Interviewer: A loop arginine, flanked by a histidine and a proline, stands out at this site on the target, UniProt Q56419. The binder is a 104-residue minibinder.

The target sequence is: MEGRTLEEVQEEVFKRHGVLVPKKELEDLAKALEEAGLLLTEKVEARLKEEEEKLKRERPMRLAGLSYPEGEREARAFLEAFRASYPGEGEEARVLLMPHLEPSRVPEVYGAALAALEKTPPPERIYLVGVAHRPLKEKAAALPVPFQTPFGPALPDLPALQALDALLPFELFNTPLAFREEHSLELPLFFLKGRFPEARVLPLLVARRSPELGEALKVVLRDFPGLLVLAVDLSHVGPRFGDTPLTRTLAEEARRRDLGFLERLAEGEPEAALAFLGANPTRIDGVEVVASLLPLLRERKGKVLAHRLDLEAPTLSAVGAGTLVL

The starting binder is: SMEEKIRELAEKLAKLAQELAELVAQGADPEEIEKLLEEFIRVVLELYELTKEMNNPEAEYWLEMTIELVWEFLDAFQEGNVEDAVEKLMYIAEAAAFLAEALS

The predicted pose of the binder on its target:
Amino acid sequence: MEGRTLEEVQEEVFKRHGVLVPKKELEDLAKALEEAGLLLTEKVEARLKEEEEKLKRERPMRLAGLSYPEGEREARAFLEAFRASYPGEGEEARVLLMPHLEPSRVPEVYGAALAALEKTPPPERIYLVGVAHRPLKEKAAALPVPFQTPFGPALPDLPALQALDALLPFELFNTPLAFREEHSLELPLFFLKGRFPEARVLPLLVARRSPELGEALKVVLRDFPGLLVLAVDLSHVGPRFGDTPLTRTLAEEARRRDLGFLERLAEGEPEAALAFLGANPTRIDGVEVVASLLPLLRERKGKVLAHRLDLEAPTLSAVGAGTLVL
Amino acid sequence: SMEEKIRELAEKLAKLAQELAELVAQGADPEEIEKLLEEFIRVVLELYELTKEMNNPEAEYWLEMTIELVWEFLDAFQEGNVEDAVEKLMYIAEAAAFLAEALS
């Protein structure tokens, strides 16, 4: 296996991952980057610095008109349509696990989350915990500013955020730019703000397992009760994620693993849920969030309301999404 | 060992990402940029093959982030959004550096 040529590696990955990186595309990319290198790097850096200054005051919508409607009236109709895609009834949630995958790909999974929210008394605040898709300076971060939505701004719960920051061995407000494009907060927040317009929000990102975050949140939740939302996707399988091409058998295995994980969480056994995943080829976004929040998940029993393994045919890949109430 | 191989590739990836960013900033010769891109892609592809070979959750996290950012970089380029592609390259360099640190 050592000493493989670049062509041999590229051919093997193409067969396994569905990615084509032909030499012409490499040449075109090199030319585009060379043209960009004139002054474009300085332009990008200046733009990021300007956006960082804006993020000190508010987090604007990035996905309005793309993943959900920009106008309030249309946004409410959108919520109703998603609720209708799930014919079942929800259950009251103290903890809600929901996806952050593109909503149109898994409408009934988001509909199940809305059904759970219908049964949930309006909380004073929502602890919204997403997955960082950009590097964080620390294991976790928050952004203590209003997040814009079609339903108006989701206001931060500053006292609860400050209490959380004081309990952590690192500065919680550490990487504003990581929130700029973070869909794992924006997509769930649209649904949460639409259902609970008066709730304040603690927008949190996890990059790496942080037992300190879970312990601190346990303390903060006693003084500042609210709804805990884990905004996570499930299995990532296939070539897009460094795995073999998706087959029917692999899809069935991924579905079973997602459900086995969720069912163990529903039994109040988060350590068993993590152990069940073991040495698997399947990646689950939720692992770092679940592993960070163990003190909040132990002994909480609940129910899996929905699951879908969303197939991405062009890449022979799939992503799992689920709704779990605890 | 497999872990030592992964660590060496991660260090190389971090260095290649930094060198690529520097060459772009300097307006270097397209042939020099192309050569680094080919090596960068080769290292990424080899790391794909090794994604589950070690029990190091922090390193696995950074590798998976790096892989996803490479996809975003390619998508931005395919869409003709060169400015976004350069931004993604800057994030790739940062993620690769964290990967190398996690394996040190």

How does the binder meet that arginine?

Designer: Binder Met65, Leu69 and Tyr91 surround target Arg134, and Glu72 pairs with its charge. Elsewhere, the binder's second helix lies against a helical stretch of the target. All structures and binding effects here are computed predictions, not measurements.

Interviewer: Will the target be bound less tightly after Q78R+F98R?

Designer: Yes, it is predicted to be held less tightly than by the starting binder. Binder Gln78, in helix 3, has no lasting contact, while Phe98, in helix 4, rests on target Pro135. The variant has no reliable placement, and neither replacement can be blamed alone.

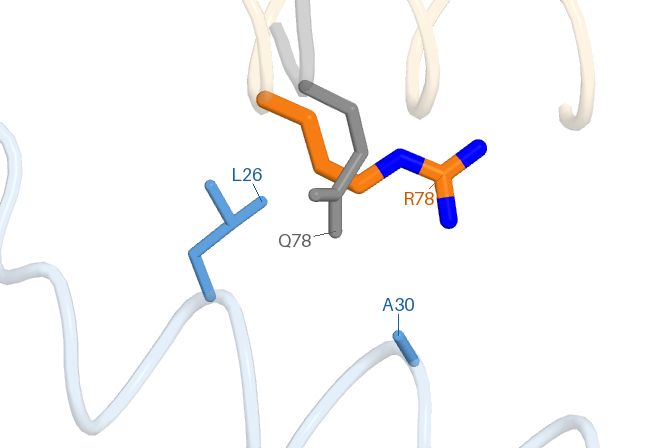
Q78R near target Leu26 and Ala30 (blue), with the old side chain gray, the new one orange and the old binder laid onto the new pose. These views use one predicted model apiece and draw its polar contacts as dashes; the text goes by what most predictions agree on, which may be fewer bonds.

Interviewer: Would T51Y+L89Y disrupt binding?

Designer: Probably, the predictions say, so the starting design stays. Binder Thr51, in helix 2, only grazes target Gly242, and Leu89, in helix 4, has no regular partner. Two bulky rings may be hard to accommodate, but the pose is too uncertain to tell.

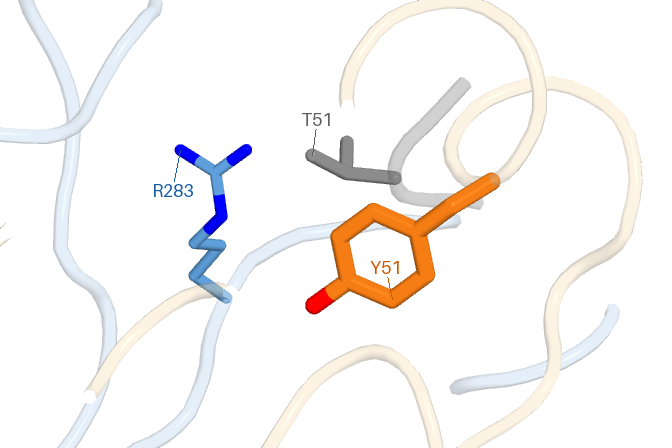
T51Y near target Arg283, with the old binder laid onto the new pose.

Interviewer: Could M54K boost binding?

Designer: No, predicted binding stays about level, and the replacement is not kept. Neither side chain engages the target from this binder loop. The pose shifts: binder Ala25 gains a backbone hydrogen bond with target Leu40, while binder Trp71 loses one to target Arg240, perhaps an even trade.

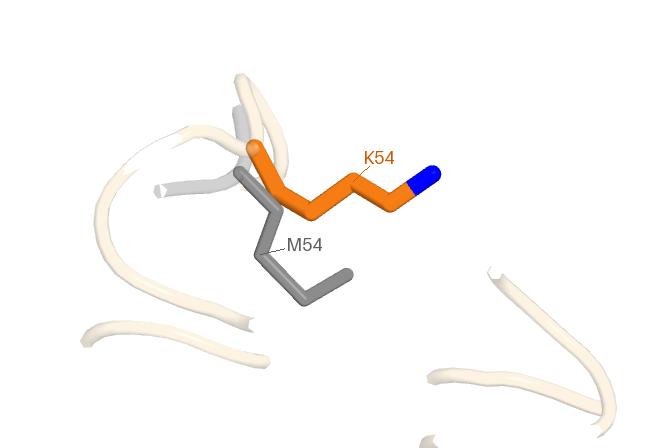
M54K, with no target residue close enough to draw.

Interviewer: Which way does E64S shift affinity?

Designer: Probably downward, by prediction. Binder Glu64, in helix 3, lies against target Arg283 and forms a salt bridge with it. Serine may be too short for this spot, though without a dependable pose that remains an inference.

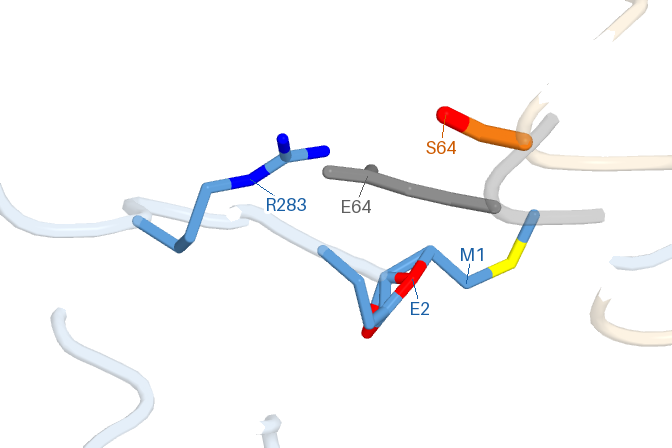
E64S with target Met1, Glu2 and Arg283.

Interviewer: What is the effect of E60D+D84K?

Designer: Positive, as computed, and it becomes the best design so far. In binder helix 3, Glu60 has no steady partner, whereas the shorter Asp60 forms a salt bridge with target Arg283. In helix 4, Asp84 sits near the like charge of target Glu181; Lys84 removes that pairing without making a lasting contact. Binder Glu64 also gains a hydrogen bond to target His236. Either replacement could be responsible.

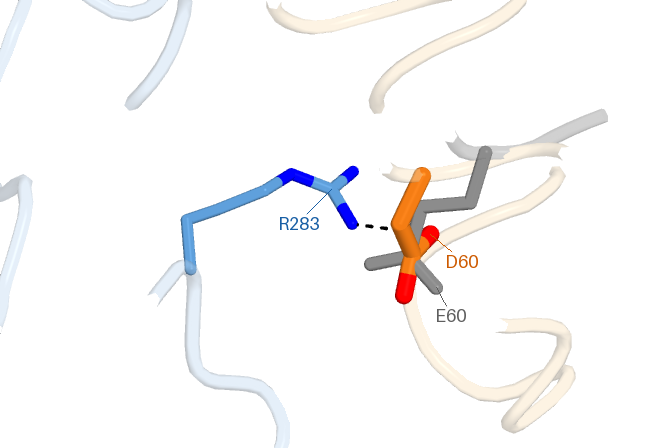
E60D with target Arg283.

Interviewer: Does V24A+E64Q loosen the hold on the target?

Designer: No, the modelled hold is about as tight, and the pair is set aside. In binder helix 1, Val24 touches target Leu33, while Ala24 meets Glu34 and Gly37. Binder Gln64 hydrogen-bonds to target Arg283, where Glu64 bonds to His236. These exchanges may balance out.

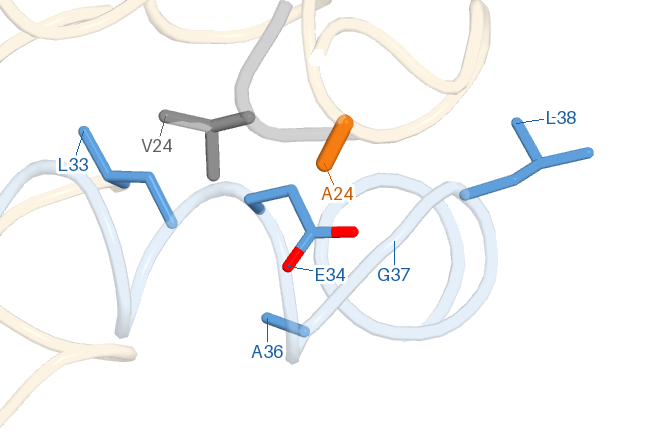
V24A near target Leu33, Glu34 and Gly37, with the old binder laid onto the new pose.

Interviewer: Would E64Q+Q78R disrupt binding?

Designer: No, it slightly enhances predicted binding, and both replacements carry forward. Binder Arg78 reaches target Glu25 for a salt bridge, where glutamine has no stable contact. Binder Gln64 gives up the hydrogen bond to target His236 and only brushes that area. The new charge pair is a plausible cause, but it is not isolated.

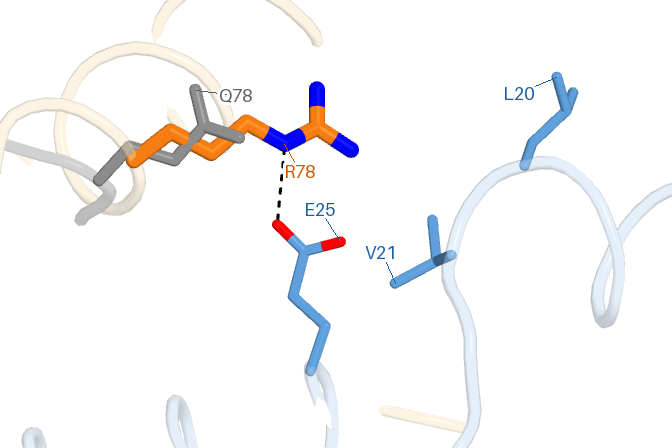
Q78R with target Leu20, Val21 and Glu25.

Interviewer: Could K52R strengthen binding?

Designer: No, it is expected to reduce binding slightly against the best design so far. Binder Lys52, in helix 2, skims target Asp243 and Thr244. Arginine forms a salt bridge with Asp243 but also approaches target Arg4, and that repulsion may outweigh the gain.

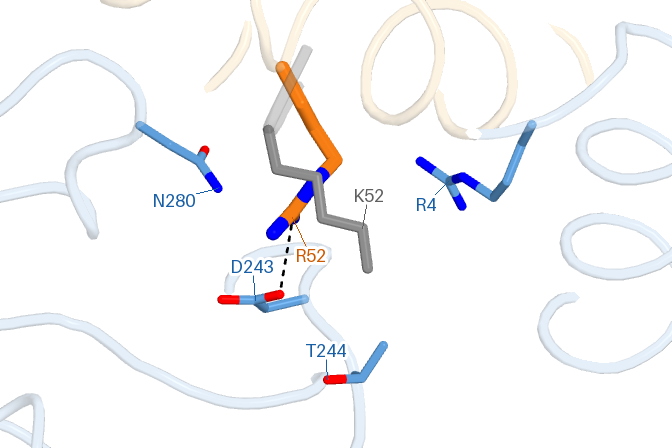
K52R with target Arg4, Asp243, Thr244 and Asn280.

Interviewer: In which direction does I33Y+R78M move affinity?

Designer: Downward, with a large predicted drop. Binder Ile33, in helix 2, fits against target Ala30 and Glu34, and binder Arg78 pairs with target Glu25. Tyrosine may crowd the helices, and methionine cannot form a salt bridge. No trustworthy pose emerges, and their shares of the loss are unknown.

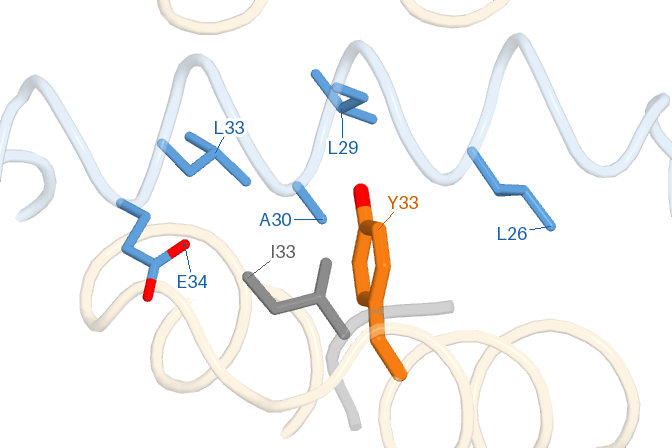
I33Y with target Leu26, Leu29, Ala30, Leu33 and Glu34.

Interviewer: What is the effect of E34K, briefly?

Designer: Slightly positive in the predictions, making this the best design so far. Binder Glu34, in helix 2, pairs with target Lys23 but sits beside the negative Glu27. Lysine reverses this, pairing with Glu27 while lying near Lys23. Since each has an attraction and a repulsion, the edge may come from packing: binder Lys34 and Leu37 both gain contact with target Leu26.

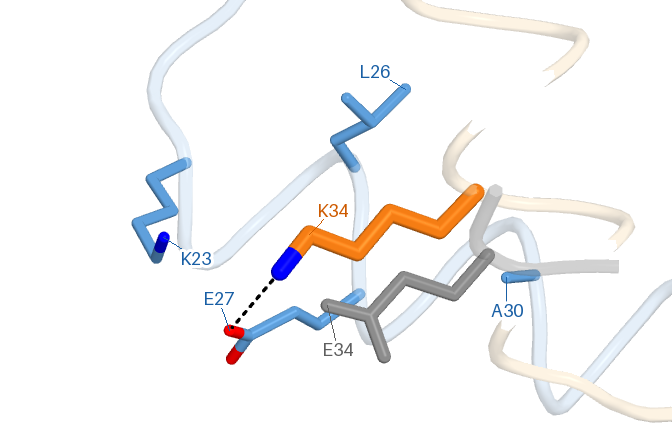
E34K with target Lys23, Leu26, Glu27 and Ala30.

Interviewer: Will the target be bound less tightly after A25G+T51D?

Designer: No, about equally tightly by prediction, and neither is kept. In binder helix 1, Gly25 makes a backbone hydrogen bond to target Thr41, which alanine hardly reaches. Binder Asp51 forms a salt bridge with target Arg283, where threonine has no steady partner. Lost packing elsewhere, including binder Leu45 against target Gly242, may offset both.

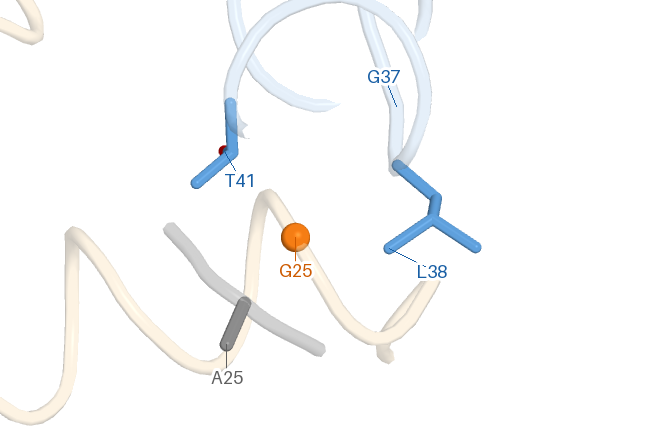
A25G with target Gly37, Leu38 and Thr41.

Interviewer: Would V24A alone disturb binding?

Designer: No, modelled binding looks undisturbed, and valine stays. Both side chains touch target Leu33, suggesting that a smaller nonpolar group suffices. Elsewhere, binder Ala21 gains a hydrogen bond to target Thr41, and binder Tyr61 loses one to target Ala132.

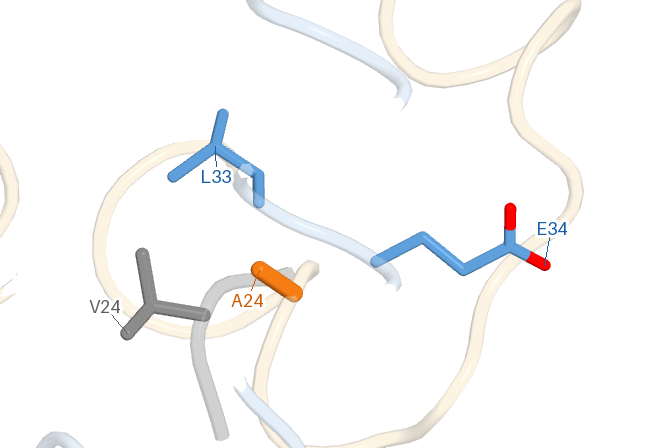
V24A near target Leu33 and Glu34, with the old binder laid onto the new pose.

Interviewer: Could F98R by itself boost binding?

Designer: No, it is predicted to reduce binding. Binder Phe98 lies against target Pro135, whereas arginine hydrogen-bonds to the backbone of target Leu136. The pose shifts, and binder Ile33 loses contact with target Ala30. Aromatic rings pack well against proline, and a polar bond seems a poor substitute. This may also contribute to the Q78R+F98R result.

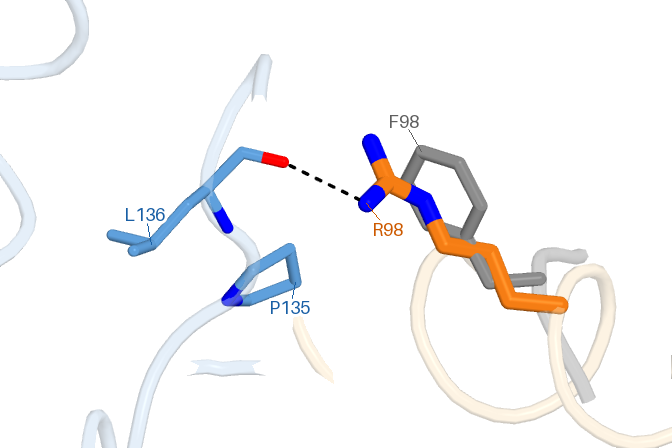
F98R with target Pro135 and Leu136.

Interviewer: Which way does A25G+A28S shift affinity?

Designer: Neither way; computed affinity is about unchanged, so the pair is not adopted. Binder position 25 grazes target Leu38 and Thr41 before and after, as loop position 28 does target Glu34. Such light contacts presumably contribute little.

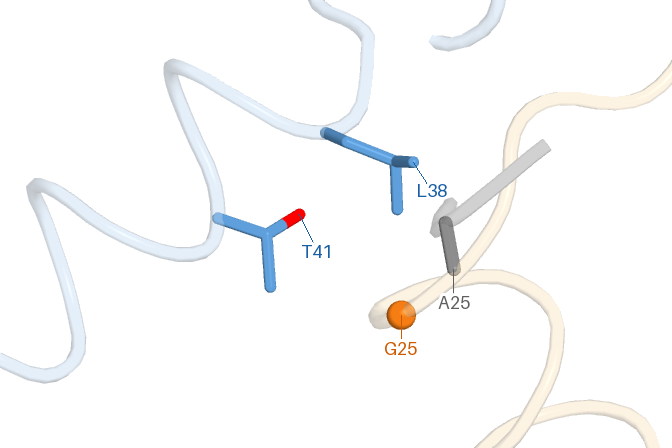
A25G with target Leu38 and Thr41.

Interviewer: Does the Y48H variant lose or gain affinity relative to the best design so far?

Designer: It loses predicted affinity. Binder Tyr48, in helix 2, lies on target Gly242 and Asp243 and hydrogen-bonds to Arg283. Histidine still touches Gly242 but bonds instead to Asp243 and the backbone of Phe241. Farther off, binder Ile33 loses its packing against the target helix. Tyrosine's longer reach may help seat the whole binder.

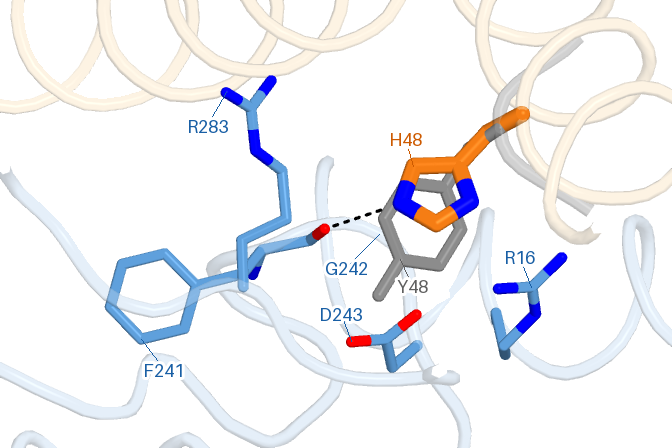
Y48H with target Arg16, Phe241, Gly242, Asp243 and Arg283.

Interviewer: Which design comes out best overall?

Designer: The one carrying E34K+E60D+E64Q+Q78R+D84K. It is predicted to bind far better than the starting design, with moderate confidence in the modelled interface.

Its sequence is: SMEEKIRELAEKLAKLAQELAELVAQGADPEEIKKLLEEFIRVVLELYELTKEMNNPEADYWLQMTIELVWEFLDAFREGNVEKAVEKLMYIAEAAAFLAEALS

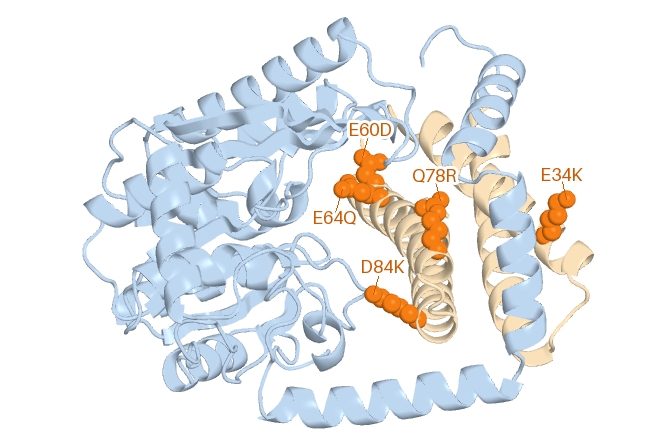
The whole final complex, with the target pale blue, the binder pale orange and the side chains that differ from the start as orange spheres.

Interviewer: What does this target want from a binder?

Designer: The predictions favor large aromatic side chains against the target's loops: binder Tyr48 by Gly242 and Arg283, and binder Phe98 on Pro135. Binder Tyr61, Trp62, Met65, Trp71 and Tyr91 also cover those loops, while Glu72 and Asp75 pair with target Arg134 and Arg240, though no variant tests them. Nonpolar binder residues such as Ile33, Leu37 and Leu45 line the target's helices.

They also favor matching local charge. Binder Lys34 near target Glu27 helps slightly on its own. Asp60 by target Arg283, Arg78 by target Glu25, and lysine in place of the acid at binder position 84 each appear in a favored pair, so their individual credit is uncertain. Binder position 64 accepts glutamate or glutamine but probably not serine, and positions 24, 25, 28 and 54 seem indifferent to the replacements tried.

They argue against histidine at binder position 48, arginine at 98 and, mildly, arginine at 52. I33Y+R78M is strongly disfavored, and T51Y+L89Y is probably best avoided too. A new salt bridge or hydrogen bond has to be weighed against the like charges nearby and the packing it displaces.